# Designing a minibinder against a Spirosoma DUF1493 family protein

The target was a DUF1493 family protein from Spirosoma.

Target sequence: MDELFTRLGQQWDETGFFGLLRDQNLRFDLGEQALEILKEIDFSELDQIPKQYISLLWFIPISMEWQGQRLADRTEKSILHQYIKLQSEILNELERILDVP

Starting binder: GDDDIIDKIERYLLEAKMADDRDDIIDVLFEILENIDDLFEAVVILGNDDDFDDGVSKRSVKSFMSLIIELVKFFRDIGDSKVFVEVFRKRR

Modelled complex:
């Protein structure tokens, strides 16, 4: 089993960053762990992208935008700015990983 | 093919951008999300004849993810979290 794939999948579990985010439970410490996992992913040497990774990555942009907008009405401005920064960093890594302009 | 699904989603995005009624926007966005699931199935799960069983071409992933990013930008431009809540409530 690919350890990196397992660690990424755990971020969607009920105790992971993306899993808790679905319940509007924003954990920046877990968000930094998710970002570090993404930074470890490198497909530059591959001809094709592994299907199992795409299944864990593709919904991240939608999830973060959706939950960020739900948070905006009930969250301090400084915390929302911190979230938007993390969102931007995560999306930048996705663009690198998946070669999206 | 997956080009037909991409064309369909792009036409829905144009329809959503031109809609005046909030309920129409929600309905079109829900259709977009259903078609995105179909595109994910076609591109990622089933793949093309030339793809390996466990991989997808970088070109196909780029096309799929670019459409996802365009959709996210449209949701952001709406700026109405009630639209998001209704669309995603139907999905879940």
């Amino acid at each position: 089993m690919d350890e990196l794939f397992t660690r990424l999948g755990q971020q969607w579990d009920e105790t992971g960053f993306f899993g808790l985010l679905r319940d509007q439970n924003l954990r920046f410490d877990l968000g930094e762990q998710a970002l570090e996992i993404l930074k470890e992913i490198d497909f530059s040497e591959l001809d094709q992208i592994p299907k199992q990774y795409i299944s864990l990555l593709w919904f991240i942009p939608i999830s973060m935008e959706w939950q960020g907008q739900r948070l905006a009405d009930r969250t301090e401005k400084s915390i929302l700015h911190q979230y938007i920064k993390l969102q931007s960093e995560i999306l930048n890594e996705l663009e690198r990983i998946l070669d999206v302009p | 093919g997956d080009d037909d699904i991409i064309d369909k989603i792009e036409r829905y995005l144009l329809e959503a951008k031109m809609a005046d009624d909030r309920d129409d926007i929600i309905d079109v966005l829900f259709e977009i999300l259903e078609n995105i699931d179909d595109l994910f199935e076609a591109v990622v799960i089933l793949g093309n004849d030339d793809d390996f069983d466990d991989g997808v071409s970088k070109r196909s992933v780029k096309s799929f993810m670019s459409l996802i990013i365009e959709l996210v930008k449209f949701f952001r431009d709406i700026g109405d979290s009630k639209v998001f809540v209704e669309v995603f409530r139907k999905r879940r």

All structures and binding effects here were computed, and none was tested by experiment.

## Step 1: V61L and R76E

In the binder's third helix, Val61 rested against the target's Ile49, Ile54 and Leu98, while Arg76 formed a salt bridge with target Glu65. With V61L and R76E, predicted affinity fell sharply, and no reliable complex emerged. Glutamate probably repelled Glu65, and leucine may have crowded a site suited to valine, but the effects could not be separated.

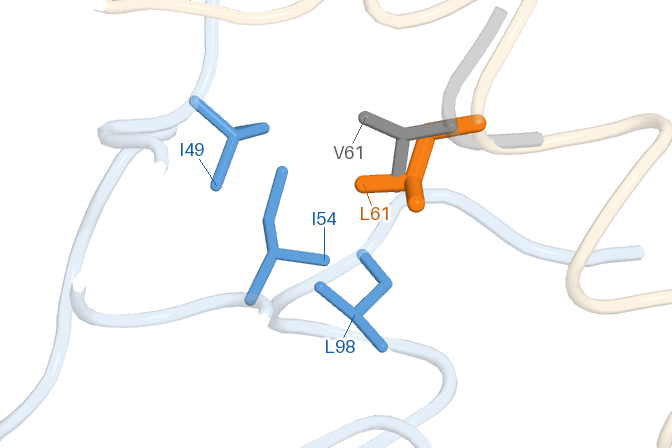
V61L, with the old side chain gray, the new one orange, and target Ile49, Ile54 and Leu98 blue. Here and below, any dashes link polar atoms that lie close in one sampled model; the text counts only contacts that most of the models share.

## Step 2: D53Q and K58R

Binder loop residue Asp53 had a backbone hydrogen bond with target Lys51. Lys58, in the third helix, hydrogen-bonded to the backbone of target Phe43 and Leu46 and lay against Ile49. The variant ranked lower than the parent sequence. Both replacements kept those interactions, so the contacts left the decline unexplained.

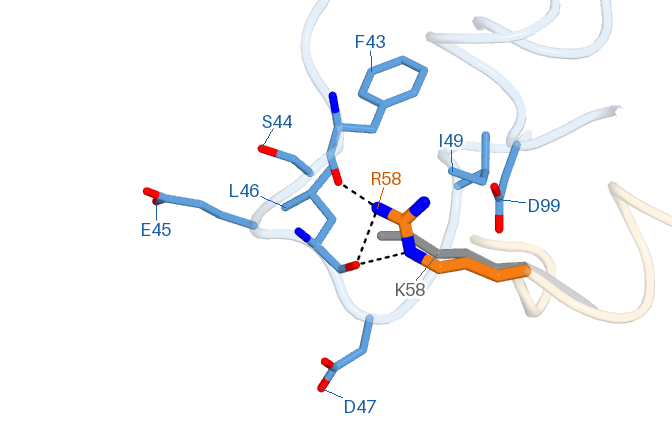
K58R with target Phe43, Leu46, Ile49 and nearby residues.

## Step 3: F40I and F84Y

Phe40, in the binder's second helix, contacted target Ser55 and Trp58. Phe84, in the fourth, met target Glu65, Trp66 and Gln69. Predicted affinity fell when both were replaced. Ile40 kept the same partners, while Tyr84 hydrogen-bonded to Gln69 but lost Glu65. Isoleucine may have covered the tryptophan less well than a ring, though either mutation could have been responsible.

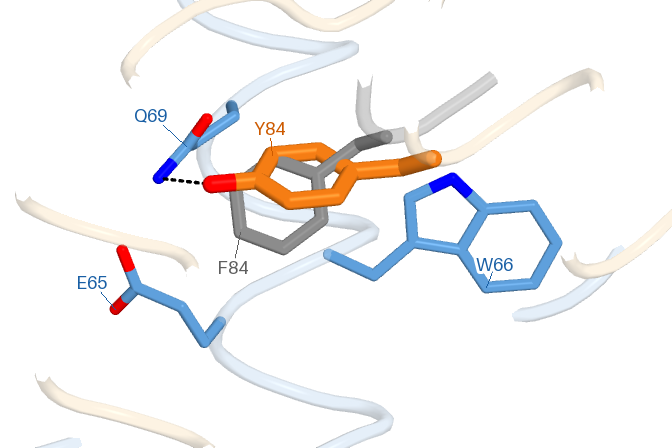
F84Y beside target Glu65, Trp66 and Gln69.

## Step 4: D4E and D53N

Asp4, in the binder's first helix, had no lasting contact with the target, and Asp53 had its backbone bond with target Lys51. The ranking stayed about level, and the parent sequence was retained. Glu4 remained off the interface, while Asn53 bonded to target Gln48 instead. Trading one polar contact for another apparently mattered little.

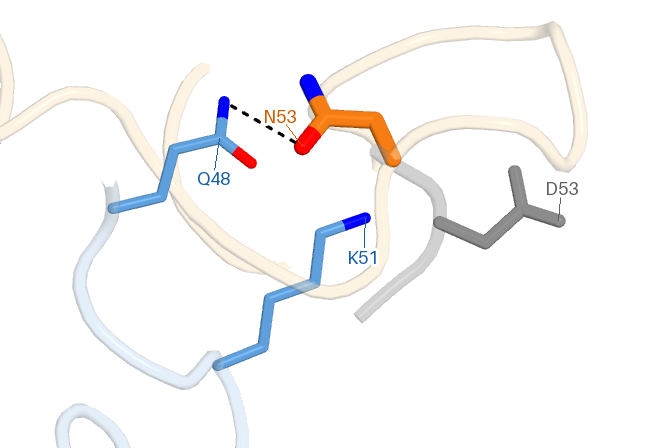
D53N with target Gln48 and Lys51.

## Step 5: V44I and D53N

Val44, in the binder's second helix, leaned on target Lys51 and Ile54. Its mutation was paired with D53N, again replacing the aspartate bonded to Lys51. Predicted affinity hardly moved, and neither was kept. Ile44 held only Ile54, and Asn53 now merely grazed Gln48 and Lys51, suggesting that hydrogen bonds from position 53 were dispensable.

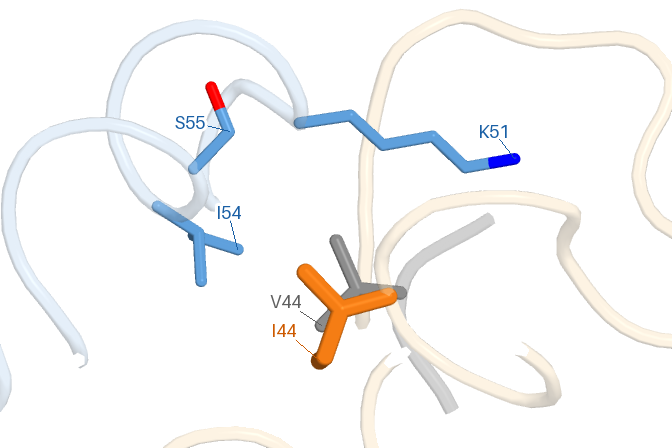
V44I near target Lys51, Ile54 and Ser55.

## Step 6: V72Y and R76K

Val72, in the binder's third helix, sat against target Pro61, Ile62 and Glu65, one turn from the Arg76 salt bridge to Glu65. This pair ranked below the parent sequence. Tyr72 reached target Leu91 but left Ile62, and Lys76 touched Glu65 without a salt bridge. Binder Ile68 and Phe88 also lost contacts with Pro61 and Ile62, respectively, so the bulky ring may have disturbed the surrounding packing.

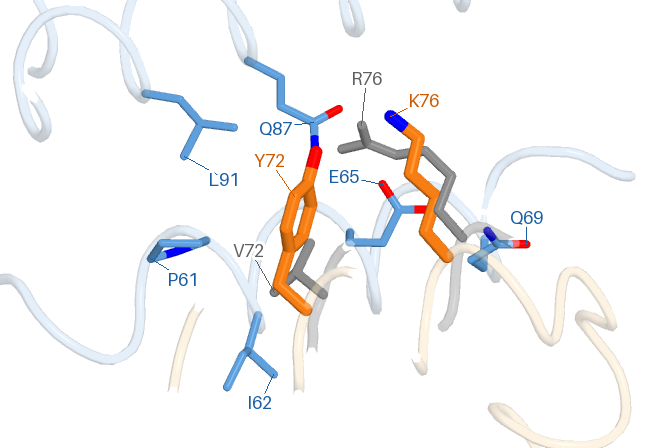
V72Y and R76K with target Pro61, Ile62, Glu65, Leu91 and nearby residues.

## Step 7: I69L and L71M

Along the same binder helix, Ile69 contacted target Pro61, and Leu71 only brushed target Ile62. Predicted affinity was essentially unchanged, so the parent sequence stood. Leu69 added target Val100, while Met71 stayed marginal. Elsewhere, binder Arg91 reached target Phe59 and binder Phe84 lost Glu65. Both mutations preserved hydrophobic character, which may explain the tolerance.

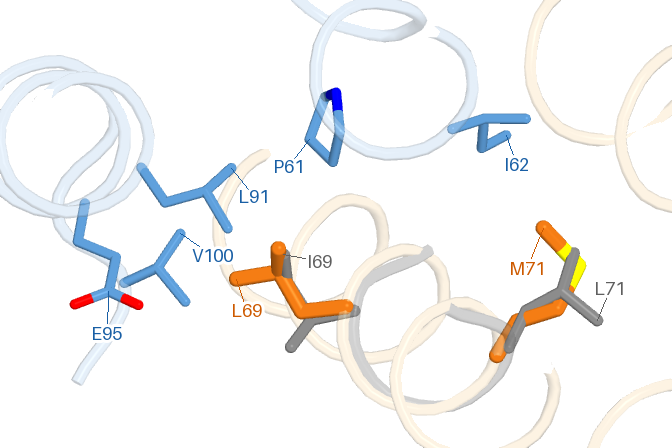
I69L and L71M with target Pro61, Ile62, Val100 and nearby residues.

## Step 8: I36A and V72A

Ile36, in the binder's second helix, touched target Trp58, while Val72 covered target Pro61, Ile62 and Glu65. Shortening both to alanine lowered predicted affinity. Ala36 made no stable contact, and Ala72 retained only Pro61. Less buried hydrophobic surface was the likely cost. Together with step 6, this hinted that position 72 suited a medium-sized side chain, although neither step isolated it.

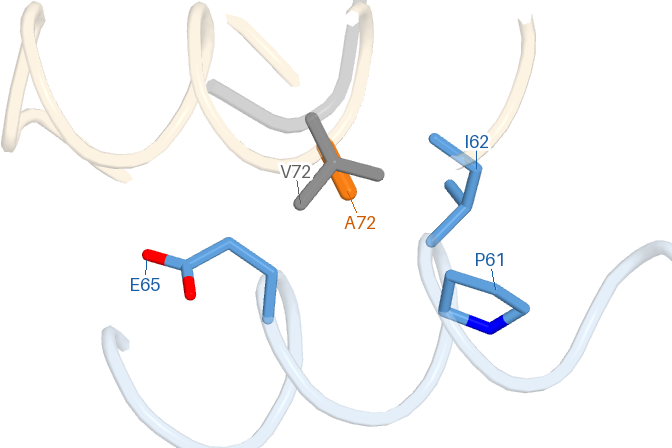
V72A against target Pro61, Ile62 and Glu65.

## Step 9: I36Y and K62E

These mutations replaced binder Ile36, next to target Trp58, and third-helix Lys62, which lay against Pro101 at the target's C-terminus. The design ranked far lower, and its placement on the target was uncertain. Glutamate may have been repelled by nearby target Asp99, or tyrosine may have been too large for position 36.

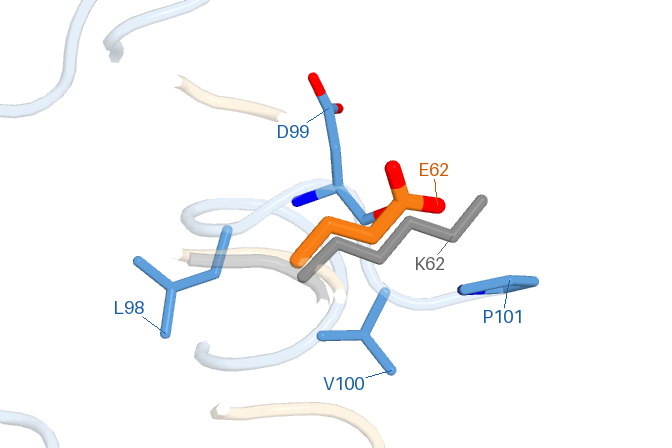
K62E with target Leu98, Asp99, Val100 and Pro101.

## Step 10: S57L and F64V

Ser57, in the binder's strand, scarcely reached target Gln48, whereas Phe64, in the third helix, rested on target Trp58. A large fall in predicted affinity followed, with no dependable binding arrangement. Removing the ring plausibly left a gap beside the tryptophan. Leucine might also have disturbed the turn from strand to helix.

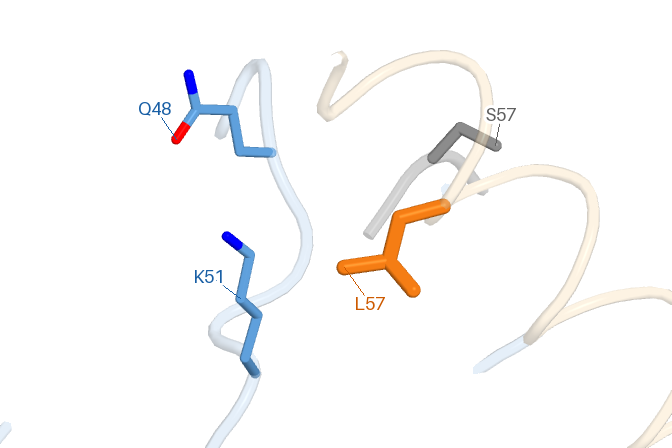
S57L near target Gln48 and Lys51.

## Step 11: G55V and R76K

Gly55, in the binder's strand, only skimmed target Gln48 through Lys51, and Arg76 paired with target Glu65. The variant ranked about even with the parent sequence and was not adopted. Val55 packed against Gln48 and Ile49, but its binder neighbor Val56 lost target Ile54, among other shifts. Lys76 kept the salt bridge this time, suggesting that lysine could serve here and that V72Y was the likelier problem in step 6.

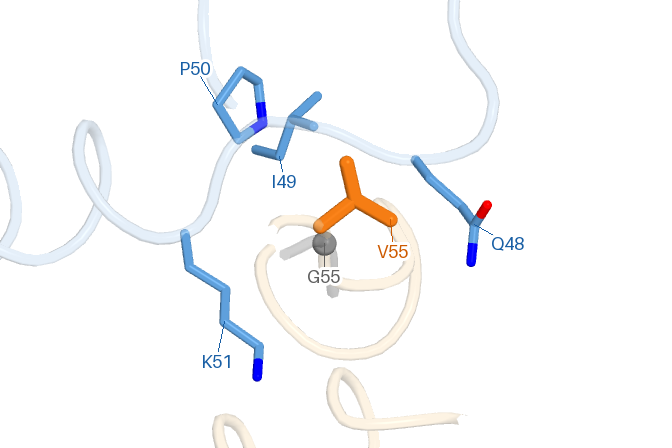
G55V alongside target Gln48, Ile49, Pro50 and Lys51.

## Step 12: K58I and I68V

Binder Lys58 bonded to the backbone of target Phe43 and Leu46. Farther along the third helix, Ile68 contacted target Trp58, Pro61 and Ile62. Predicted affinity dropped steeply, and modeling gave no trustworthy complex. Isoleucine could not donate lysine's side-chain hydrogen bonds, a plausible cause, although the shorter Val68 might have contributed.

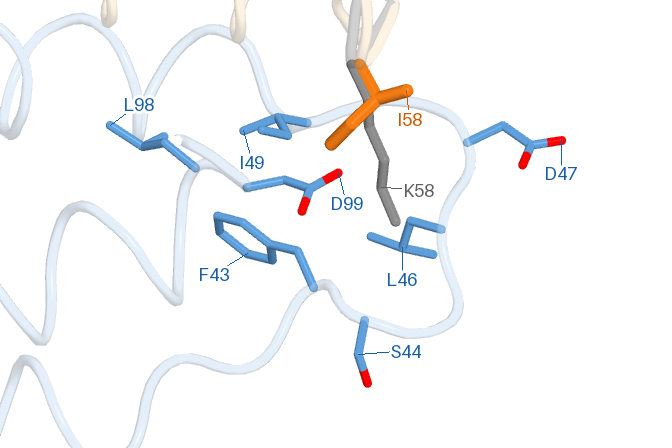
K58I with target Phe43, Leu46, Ile49 and nearby residues.

## Step 13: F52E and K58W

Binder loop residue Phe52 lay against target Gln48 and shared a backbone hydrogen bond with it. It was mutated together with Lys58, the partner of the target's Phe43 and Leu46 backbone. The result ranked far below the parent sequence. Glu52 lost steady contact, and the new tryptophan touched target Ile49 and Leu98 without lysine's hydrogen bonds. New salt bridges, from binder Lys62 to target Asp99 and binder Lys73 to target Glu95, apparently could not compensate.

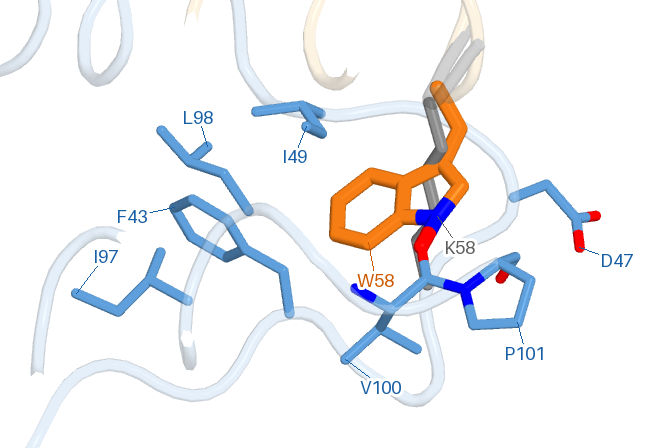
K58W with target Phe43, Ile49, Leu98 and nearby residues.

## Step 14: F40Y and S57P

Binder Phe40 packed against target Ser55 and Trp58, and Ser57 lay just within reach of target Gln48. Predicted affinity rose, and this variant became the parent sequence.

Tyr40 kept both partners, and Pro57 only grazed target Asp47 and Gln48. Elsewhere, binder Leu33 and Phe75 gained target Trp66, while the backbone bonds of binder Asp53 and Phe75 disappeared. Tyrosine preserved the aromatic ring, and proline may have stiffened the approach to the third helix, but the contacts did not single out either mutation.

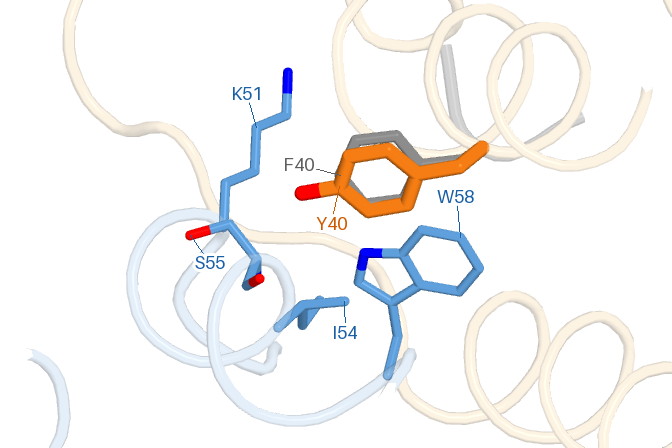
F40Y with target Lys51, Ile54, Ser55 and Trp58.

## Step 15: K62R and V85D

In the new parent sequence, Lys62 touched target Pro101, and Val85, in the fourth helix, touched target Arg70. The double mutant ranked higher and was carried forward as the parent sequence.

Arg62 kept Pro101 and engaged target Asp99 through a salt bridge and a hydrogen bond to its backbone. Asp85 formed a salt bridge with Arg70 and a hydrogen bond with target Trp66. Binder Phe75, Asp80 and Ser81 gained backbone bonds with target Gln69, although some second-helix packing was lost, including Ile36 against Trp58. Matching charges at both sites probably helped, in unknown proportions.

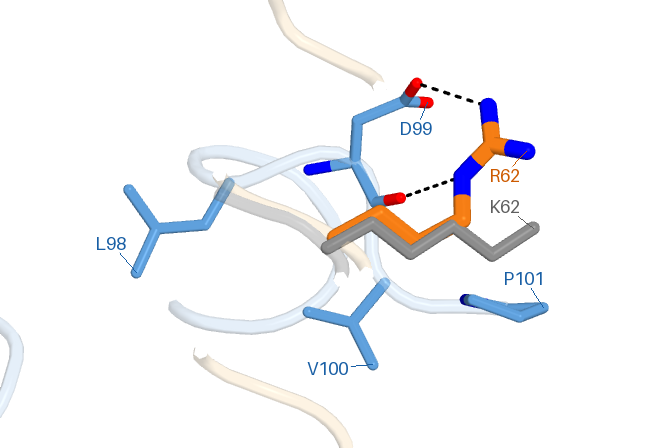
K62R with target Leu98, Asp99, Val100 and Pro101.

## Step 16: L33T and I68V

Leu33, in the binder's second helix, no longer touched the target consistently, while Ile68 still met target Trp58, Pro61 and Ile62. Predicted affinity held roughly steady, and the parent sequence was kept. Thr33 stayed off the interface, and Val68 gave up only Pro61. This tolerance pointed to K58I as the main liability in step 12, although the background had since changed.

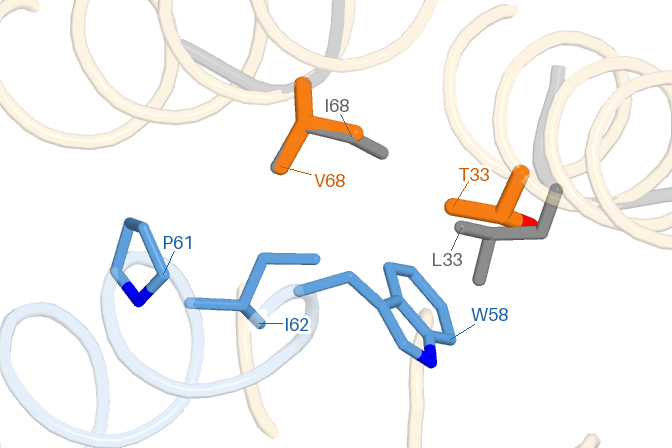
I68V and L33T, with target Trp58, Pro61 and Ile62.

## The resulting design

The best design came from step 15 and carried F40Y, S57P, K62R and V85D. It ranked higher than the starting binder, and its interface was modeled with confidence.

Final binder: GDDDIIDKIERYLLEAKMADDRDDIIDVLFEILENIDDLYEAVVILGNDDDFDDGVPKRSVRSFMSLIIELVKFFRDIGDSKVFDEVFRKRR

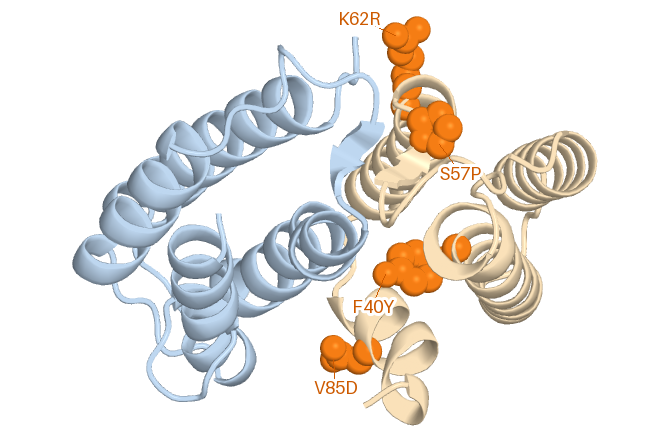
The whole final complex, with the target pale blue, the binder pale orange and side chains that differ from the start as orange spheres.

## What this target wanted from a binder

The predictions favored a hydrophobic center. Aromatic binder residues at 40 and 64 joined Met65 and an isoleucine or valine at 68 around target Trp58. Compact valines at 61 and 72 met the target's Ile49–Leu98 and Pro61–Ile62 patches, and Phe84 and Phe88 covered target Trp66. Binder Asp54 and Val56 paired backbone to backbone with target Lys51 and Ile49, with proline accepted at 57.

Around this center, the models preferred matched polar groups: binder Lys58 toward the backbone of target Phe43 and Leu46, Arg62 toward target Asp99, arginine or lysine at 76 toward target Glu65, and Asp85 toward target Arg70 and Trp66.

Because mutations came in pairs, the warnings were provisional. The predictions argued against replacing binder Lys58, especially with a hydrophobic residue, placing acids at 62 or 76, removing the rings at 40 or 64, enlarging Val61, or greatly changing side-chain size at 36 or 72.